The target was the protein component of bacterial ribonuclease P, the enzyme that trims the 5′ leader from precursor tRNAs.

Target sequence: MKETYGPRERIRNKRDFLILFKEGKRYKDKYFNLIYLPNNLDFSRMAVIVSKKVGNAVARNKMKRWVRDLFRRNKEHLKHDLDILIIIKEEIQETSWKILRDNYLRAVKSIGKEQS

Starting nanobody (VHH): DVQLVESGGGLVQAGGSLRLSCAASGFTFSSDNMYWGRQAPGKGREWVSGISDDGSVKAYASSVKGRFTISRDNAKNTLYLQMNNLKPEDTALYYCAKLDFKDDDFSMYWGQGTQVTVSS

Here is the predicted structure of the unmutated complex.
Amino acid sequence: MKETYGPRERIRNKRDFLILFKEGKRYKDKYFNLIYLPNNLDFSRMAVIVSKKVGNAVARNKMKRWVRDLFRRNKEHLKHDLDILIIIKEEIQETSWKILRDNYLRAVKSIGKEQS
Amino acid sequence: DVQLVESGGGLVQAGGSLRLSCAASGFTFSSDNMYWGRQAPGKGREWVSGISDDGSVKAYASSVKGRFTISRDNAKNTLYLQMNNLKPEDTALYYCAKLDFKDDDFSMYWGQGTQVTVSS
Repeated sequence: MKETYGPRERIRNKRDFLILFKEGKRYKDKYFNLIYLPNNLDFSRMAVIVSKKVGNAVARNKMKRWVRDLFRRNKEHLKHDLDILIIIKEEIQETSWKILRDNYLRAVKSIGKEQS
Repeated sequence: DVQLVESGGGLVQAGGSLRLSCAASGFTFSSDNMYWGRQAPGKGREWVSGISDDGSVKAYASSVKGRFTISRDNAKNTLYLQMNNLKPEDTALYYCAKLDFKDDDFSMYWGQGTQVTVSS
């Protein structure tokens, strides 16, 4: 599986976000929430949201880069293509890369089992 | 500058109602989806409701569906949340929000919030 996060793999349409909020399934974690919904594409798409309360622009961009990296590396755990919205919680300020990675991996493995 | 100013919060007894307002400026309100969120003490931020730019699509968290109604008035640049049958667990700071997804990145903008306190 290619480890990419290119322009077409990004959720950009404002209406698609609202549909995800309305119809998406949820996975709750201490550091993030996932909202996900099957799509009719040949690939998964992702968006990450980090509020200004998480920190300054440098801190928020770091969190976005970490989450994008996790998405790129872990696509194989999903059986069907999904639109995935990742909402970073303020508690992220308390975590490390390793803990975030482990929690994310657990989330996508759980979602992948559910898709069967 | 994007500005979102919430009002209408207060203290209310369980079973009561409140109507929140959010005055928006600094962007084209009629072209953006709008959202309500809340944060209770000691808990993480929670999405409550969303509405499309033209008002044709509305969405609610399961905890508030049937009790809360989101609406908007694009002529007045104002977002609303009608909250009925309020419960103590609805106690939170309520804020309106918009997503901005320019330059392949997303920014969440929200106001300072308005406090809603529901007494038993």

Residues are numbered sequentially along each chain, not by an antibody scheme. The site on the target combined hydrophobic residues from a helix (F17, L18, F21) and a strand (A47, I49) with basic ones, including R10, R12, K14, R15, K22 and K64. Each variant made a single swap in the reference, the best design up to that point, and was ranked against it. All structures and binding effects were computed, and none was tested by experiment.

## Variant 1: F106L

Carrying F106L, the binder was predicted to bind better than the starting design, and it became the reference. In CDR3, F106 had rested against target F17 and A47. Leucine kept F17 and the backbone hydrogen bond to target K64, but met I49 in place of A47, suggesting that a smaller aliphatic group fitted this patch better. The gain came even though binder L99 lost target I49, and binder R45 lost its contact with target K53 and its salt bridge to E90.

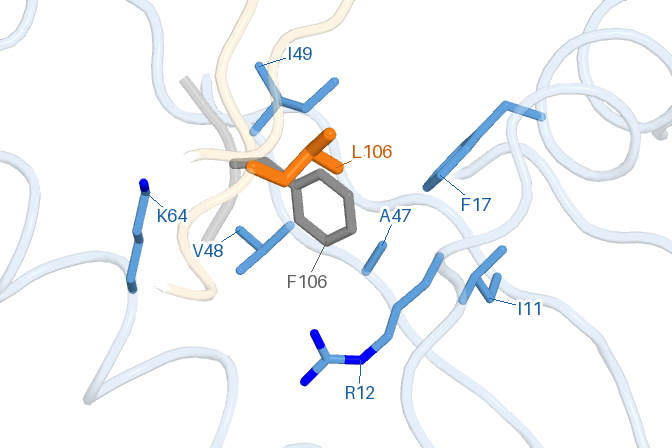
F106L near target F17, A47, I49 and K64, with the old side chain in gray, the new one in orange and target residues in blue. Here and below, any dashes link polar atoms that lie close in one sampled model; the description keeps to bonds found in a majority of the models.

## Variant 2: L99D

With L99D, the binder was expected to hold the target far less tightly. L99 in CDR3 had lain against target F17, whereas the aspartate variant could not be placed reliably on the target. The likely cost was burying a charge beside an aromatic ring.

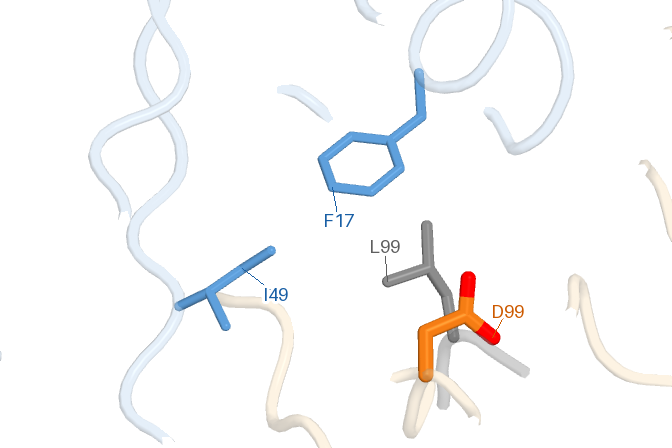
L99D beside target F17 and I49.

## Variant 3: D105Q

For D105Q, the computed effect on binding was unfavorable. In the reference, this CDR3 aspartate formed a salt bridge with target K64. Glutamine instead hydrogen-bonded to target N61 and K64, and these neutral interactions apparently did not make up for the charge pair.

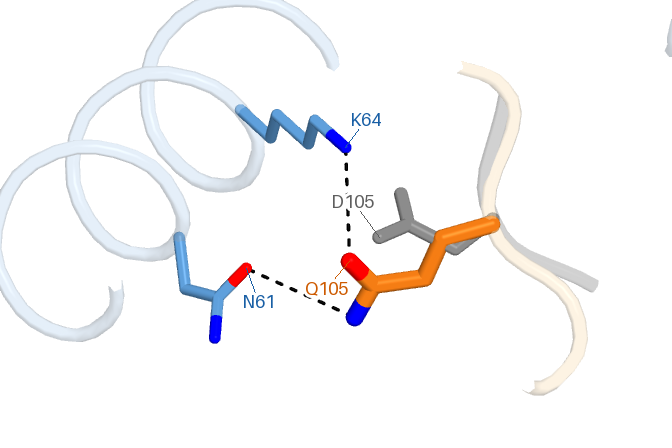
D105Q with target N61 and K64.

## Variant 4: K58R

The binder carrying K58R was about level with the reference in predicted binding, and the swap was not kept. Lysine and arginine at this CDR2 position both only grazed target K22, so the charge stayed the same and there was little contact to alter.

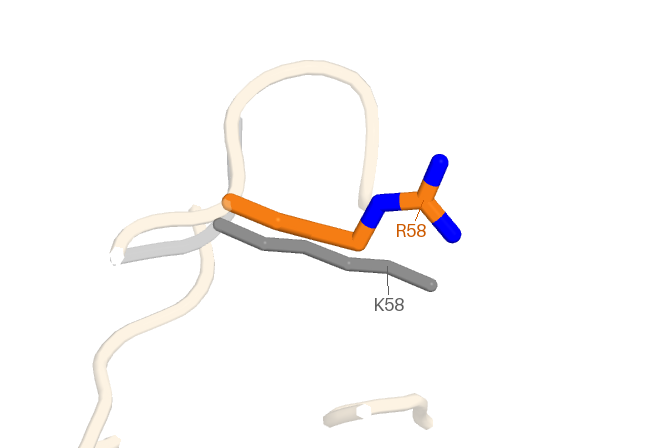
K58R, with no target residue close enough to be drawn.

## Variant 5: D32W

With D32W, the modeled binding was much weaker. D32 in CDR1, salt-bridged to target K14 in the starting design, made only marginal contact with it in the reference. The tryptophan variant had no dependable binding mode. Added bulk or lost charge near a basic surface may have mattered, but so faint a contact did not explain the size of the drop.

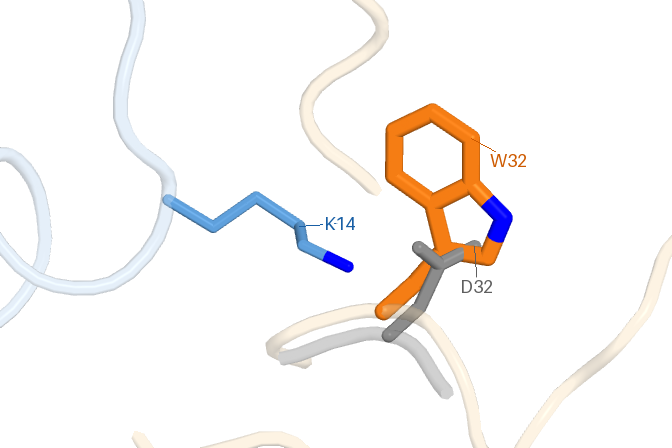
D32W next to target K14.

## Variant 6: D104W

The predicted effect of D104W was unfavorable for binding. The CDR3 aspartate had formed salt bridges with target R10 and R12. Tryptophan gave these up and leaned on R12, while binder W110 gained a contact with target S51. From this variant alone, either the missing charge or the large ring could have been responsible.

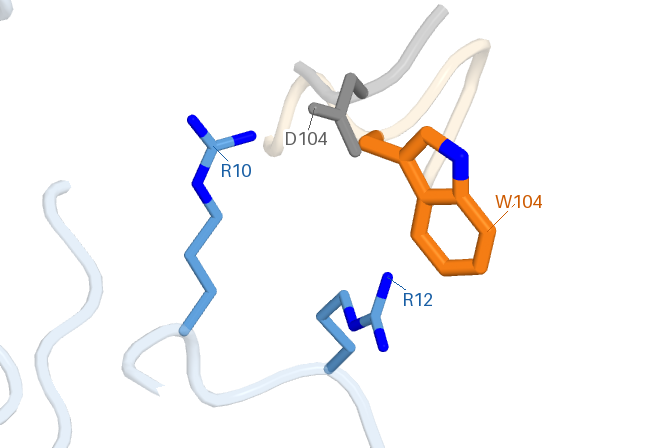
D104W with target R10 and R12.

## Variant 7: G50F

Carrying G50F, the binder fell far below the reference in computed binding. G50 in CDR2 had just brushed target L18, and with phenylalanine no convincing complex emerged. Although the nearby target surface was hydrophobic, there was probably no room for a ring where glycine had been.

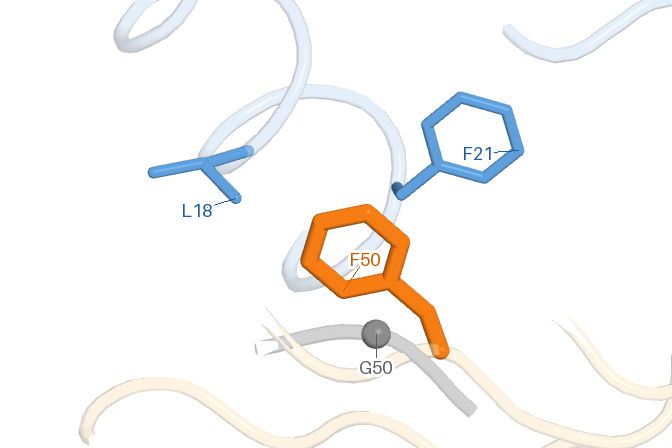
G50F near target L18 and F21.

## Variant 8: S52I

With S52I, the binder was expected to bind less tightly. The CDR2 serine had sat at the edge of contact with target L18, while isoleucine lay against target R15. The new contact did not itself explain the loss, though a branched nonpolar group may have suited this spot less than a small polar one.

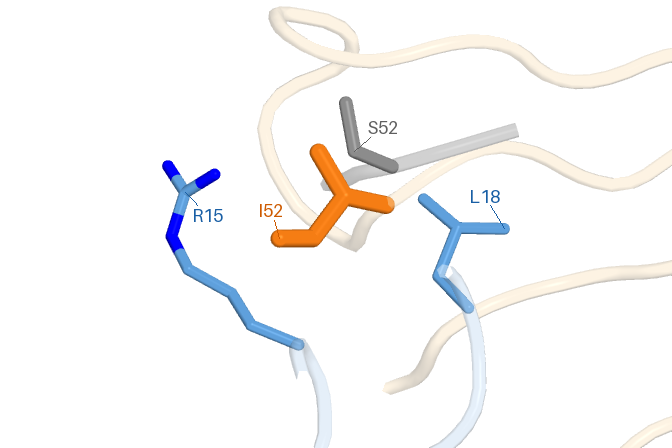
S52I with target R15 and L18.

## Variant 9: D104G

For D104G, the modeled effect on binding was roughly neutral, and the reference kept its aspartate. Glycine lost the salt bridges to target R10 and R12 and made no lasting contact of its own. Those bridges therefore seemed to bring little net benefit, and the penalty for D104W more likely came from tryptophan's bulk than from lost charge.

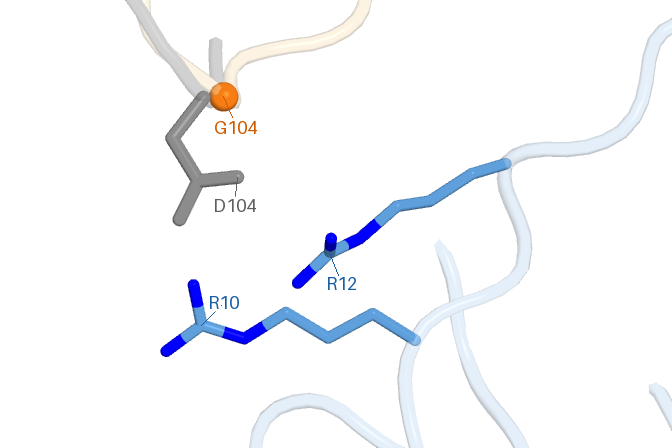
D104G beside target R10 and R12.

## Variant 10: M108W

Carrying M108W, the binder improved on the reference in predicted binding, and the swap was carried forward with F106L. M108 in CDR3 had touched target I49. Tryptophan kept that contact and also reached target F21, plausibly because its broad ring could span the hydrophobic surface between strand and helix. Elsewhere, binder framework residue W47 lost contact with target R26.

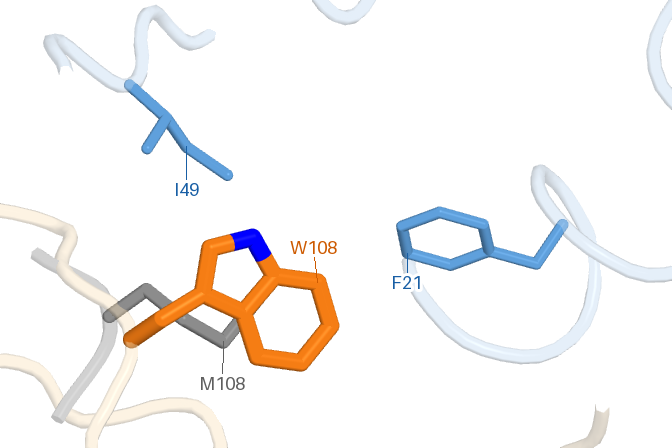
M108W with target F21 and I49.

## Variant 11: L106I

With L106I, the binder was expected to bind much as before, so leucine stayed. Both isomers sat against target F17 and I49, suggesting that the patch tolerated either branching pattern. Nearby in CDR3, binder F101 traded a contact with target R12 for one with K14.

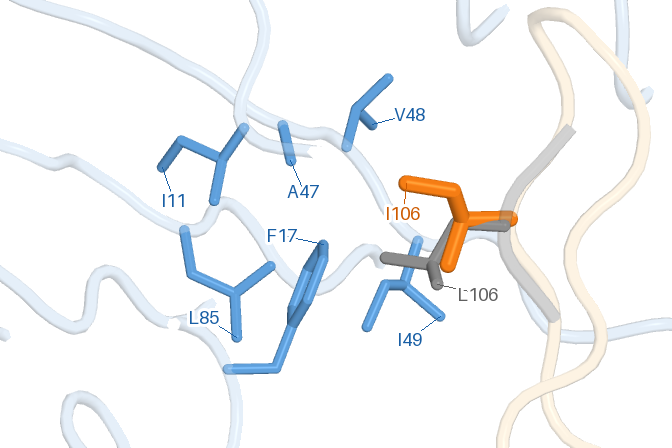
L106I among target I11, F17, A47, V48, I49 and L85.

## Variant 12: G50R

The computed effect of G50R was strongly unfavorable for binding. Glycine's glancing contact with target L18 gave way to a complex that could not be modeled with confidence. Since arginine and phenylalanine differ in chemistry but are both large, lack of space was the simplest reading of the two results.

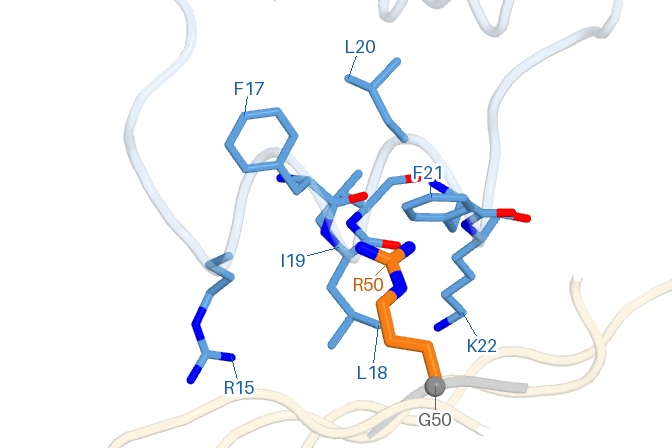
G50R laid onto the earlier design's pose, with target residues including F17, L18, F21 and K22.

## Variant 13: N33Y

The binder carrying N33Y surpassed the reference in predicted binding and replaced it, retaining F106L and M108W. N33 in CDR1 had hydrogen-bonded to the backbone of target K14. Tyrosine instead lay along target K14, R15 and L18. Lysine and arginine have long nonpolar stems, and covering these along with the leucine probably outweighed the lost hydrogen bond.

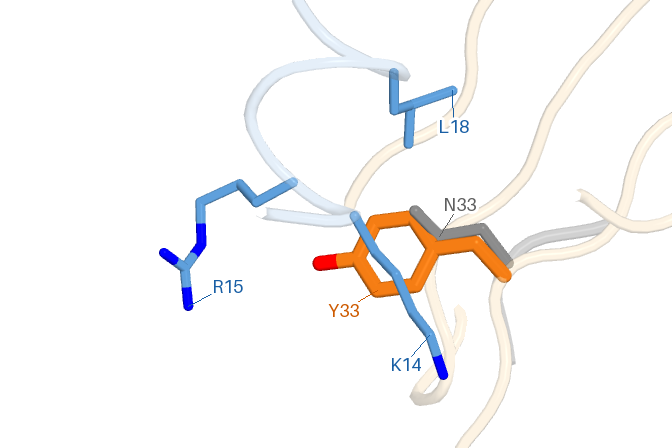
N33Y with target K14, R15 and L18.

## Variant 14: Y35T

With Y35T, the binder was expected to bind far more weakly. Y35 in CDR1 had nestled against target L18 and F21, and the threonine variant found no reliable placement. Threonine was probably too short and polar to cover this face of the helix.

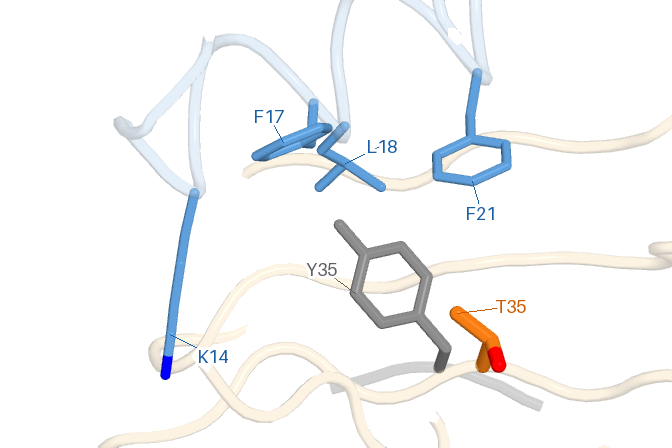
Y35T near target K14, F17, L18 and F21.

## Variant 15: Y35L

For Y35L, the modeled effect on binding was strongly unfavorable. Leucine offered a nonpolar replacement for the ring that had met target L18 and F21, yet it too left the binding mode uncertain. Hydrophobicity alone seemed insufficient, pointing to a need for tyrosine's reach, flat ring or hydroxyl.

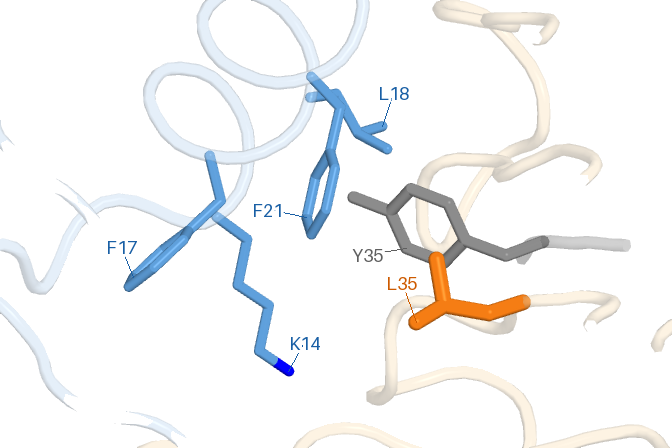
Y35L near target K14, F17, L18 and F21.

## Variant 16: L99D in a different background

Carrying L99D, now alongside M108W and N33Y as well as F106L, the binder was greatly impaired in predicted binding relative to the reference. L99 had still rested on target F17, and aspartate again yielded no trustworthy complex. The gains elsewhere apparently could not offset a charge at this hydrophobic contact.

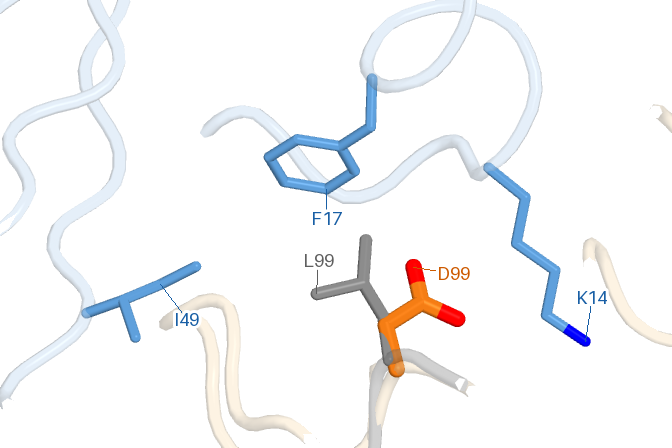
L99D laid onto the earlier design's pose, with target K14, F17 and I49.

## The best design and what the target favored

The best design combined F106L, M108W and N33Y. Its predicted binding was far better than that of the starting design, although its interface was modeled with only moderate confidence.

Final sequence: DVQLVESGGGLVQAGGSLRLSCAASGFTFSSDYMYWGRQAPGKGREWVSGISDDGSVKAYASSVKGRFTISRDNAKNTLYLQMNNLKPEDTALYYCAKLDFKDDDLSWYWGQGTQVTVSS

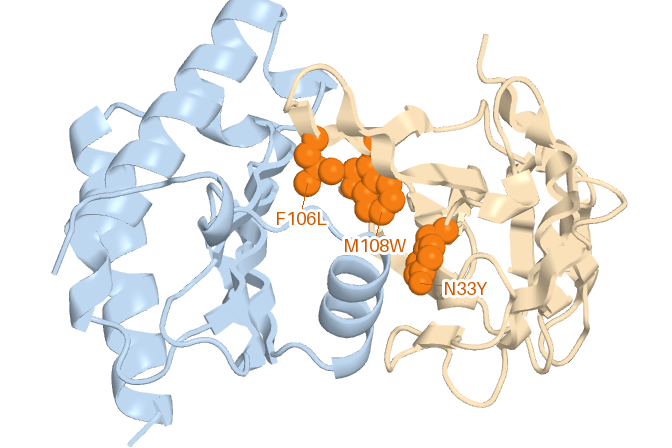
The whole final complex, with the target in pale blue, the binder in pale orange and the side chains changed by N33Y, F106L and M108W as orange spheres.

The predictions favored a binder that covered target F17, L18, F21 and I49 with well-fitted nonpolar side chains. In CDR3, that meant leucine at 99, leucine or isoleucine at 106 and tryptophan at 108. In CDR1, it meant tyrosine at both 33 and 35, lying along the target helix. Binder W47, V57 and A59 also met that helix but were never varied.

Around this core, the predictions favored keeping binder D105, paired with target K64, and D32, near target K14, though each was compared with only one alternative. The charge at binder position 104 appeared dispensable, and position 58 accepted lysine or arginine. They argued against aspartate at binder position 99, threonine or leucine at 35, isoleucine at 52, tryptophan at 32 or 104, and large side chains in place of G50.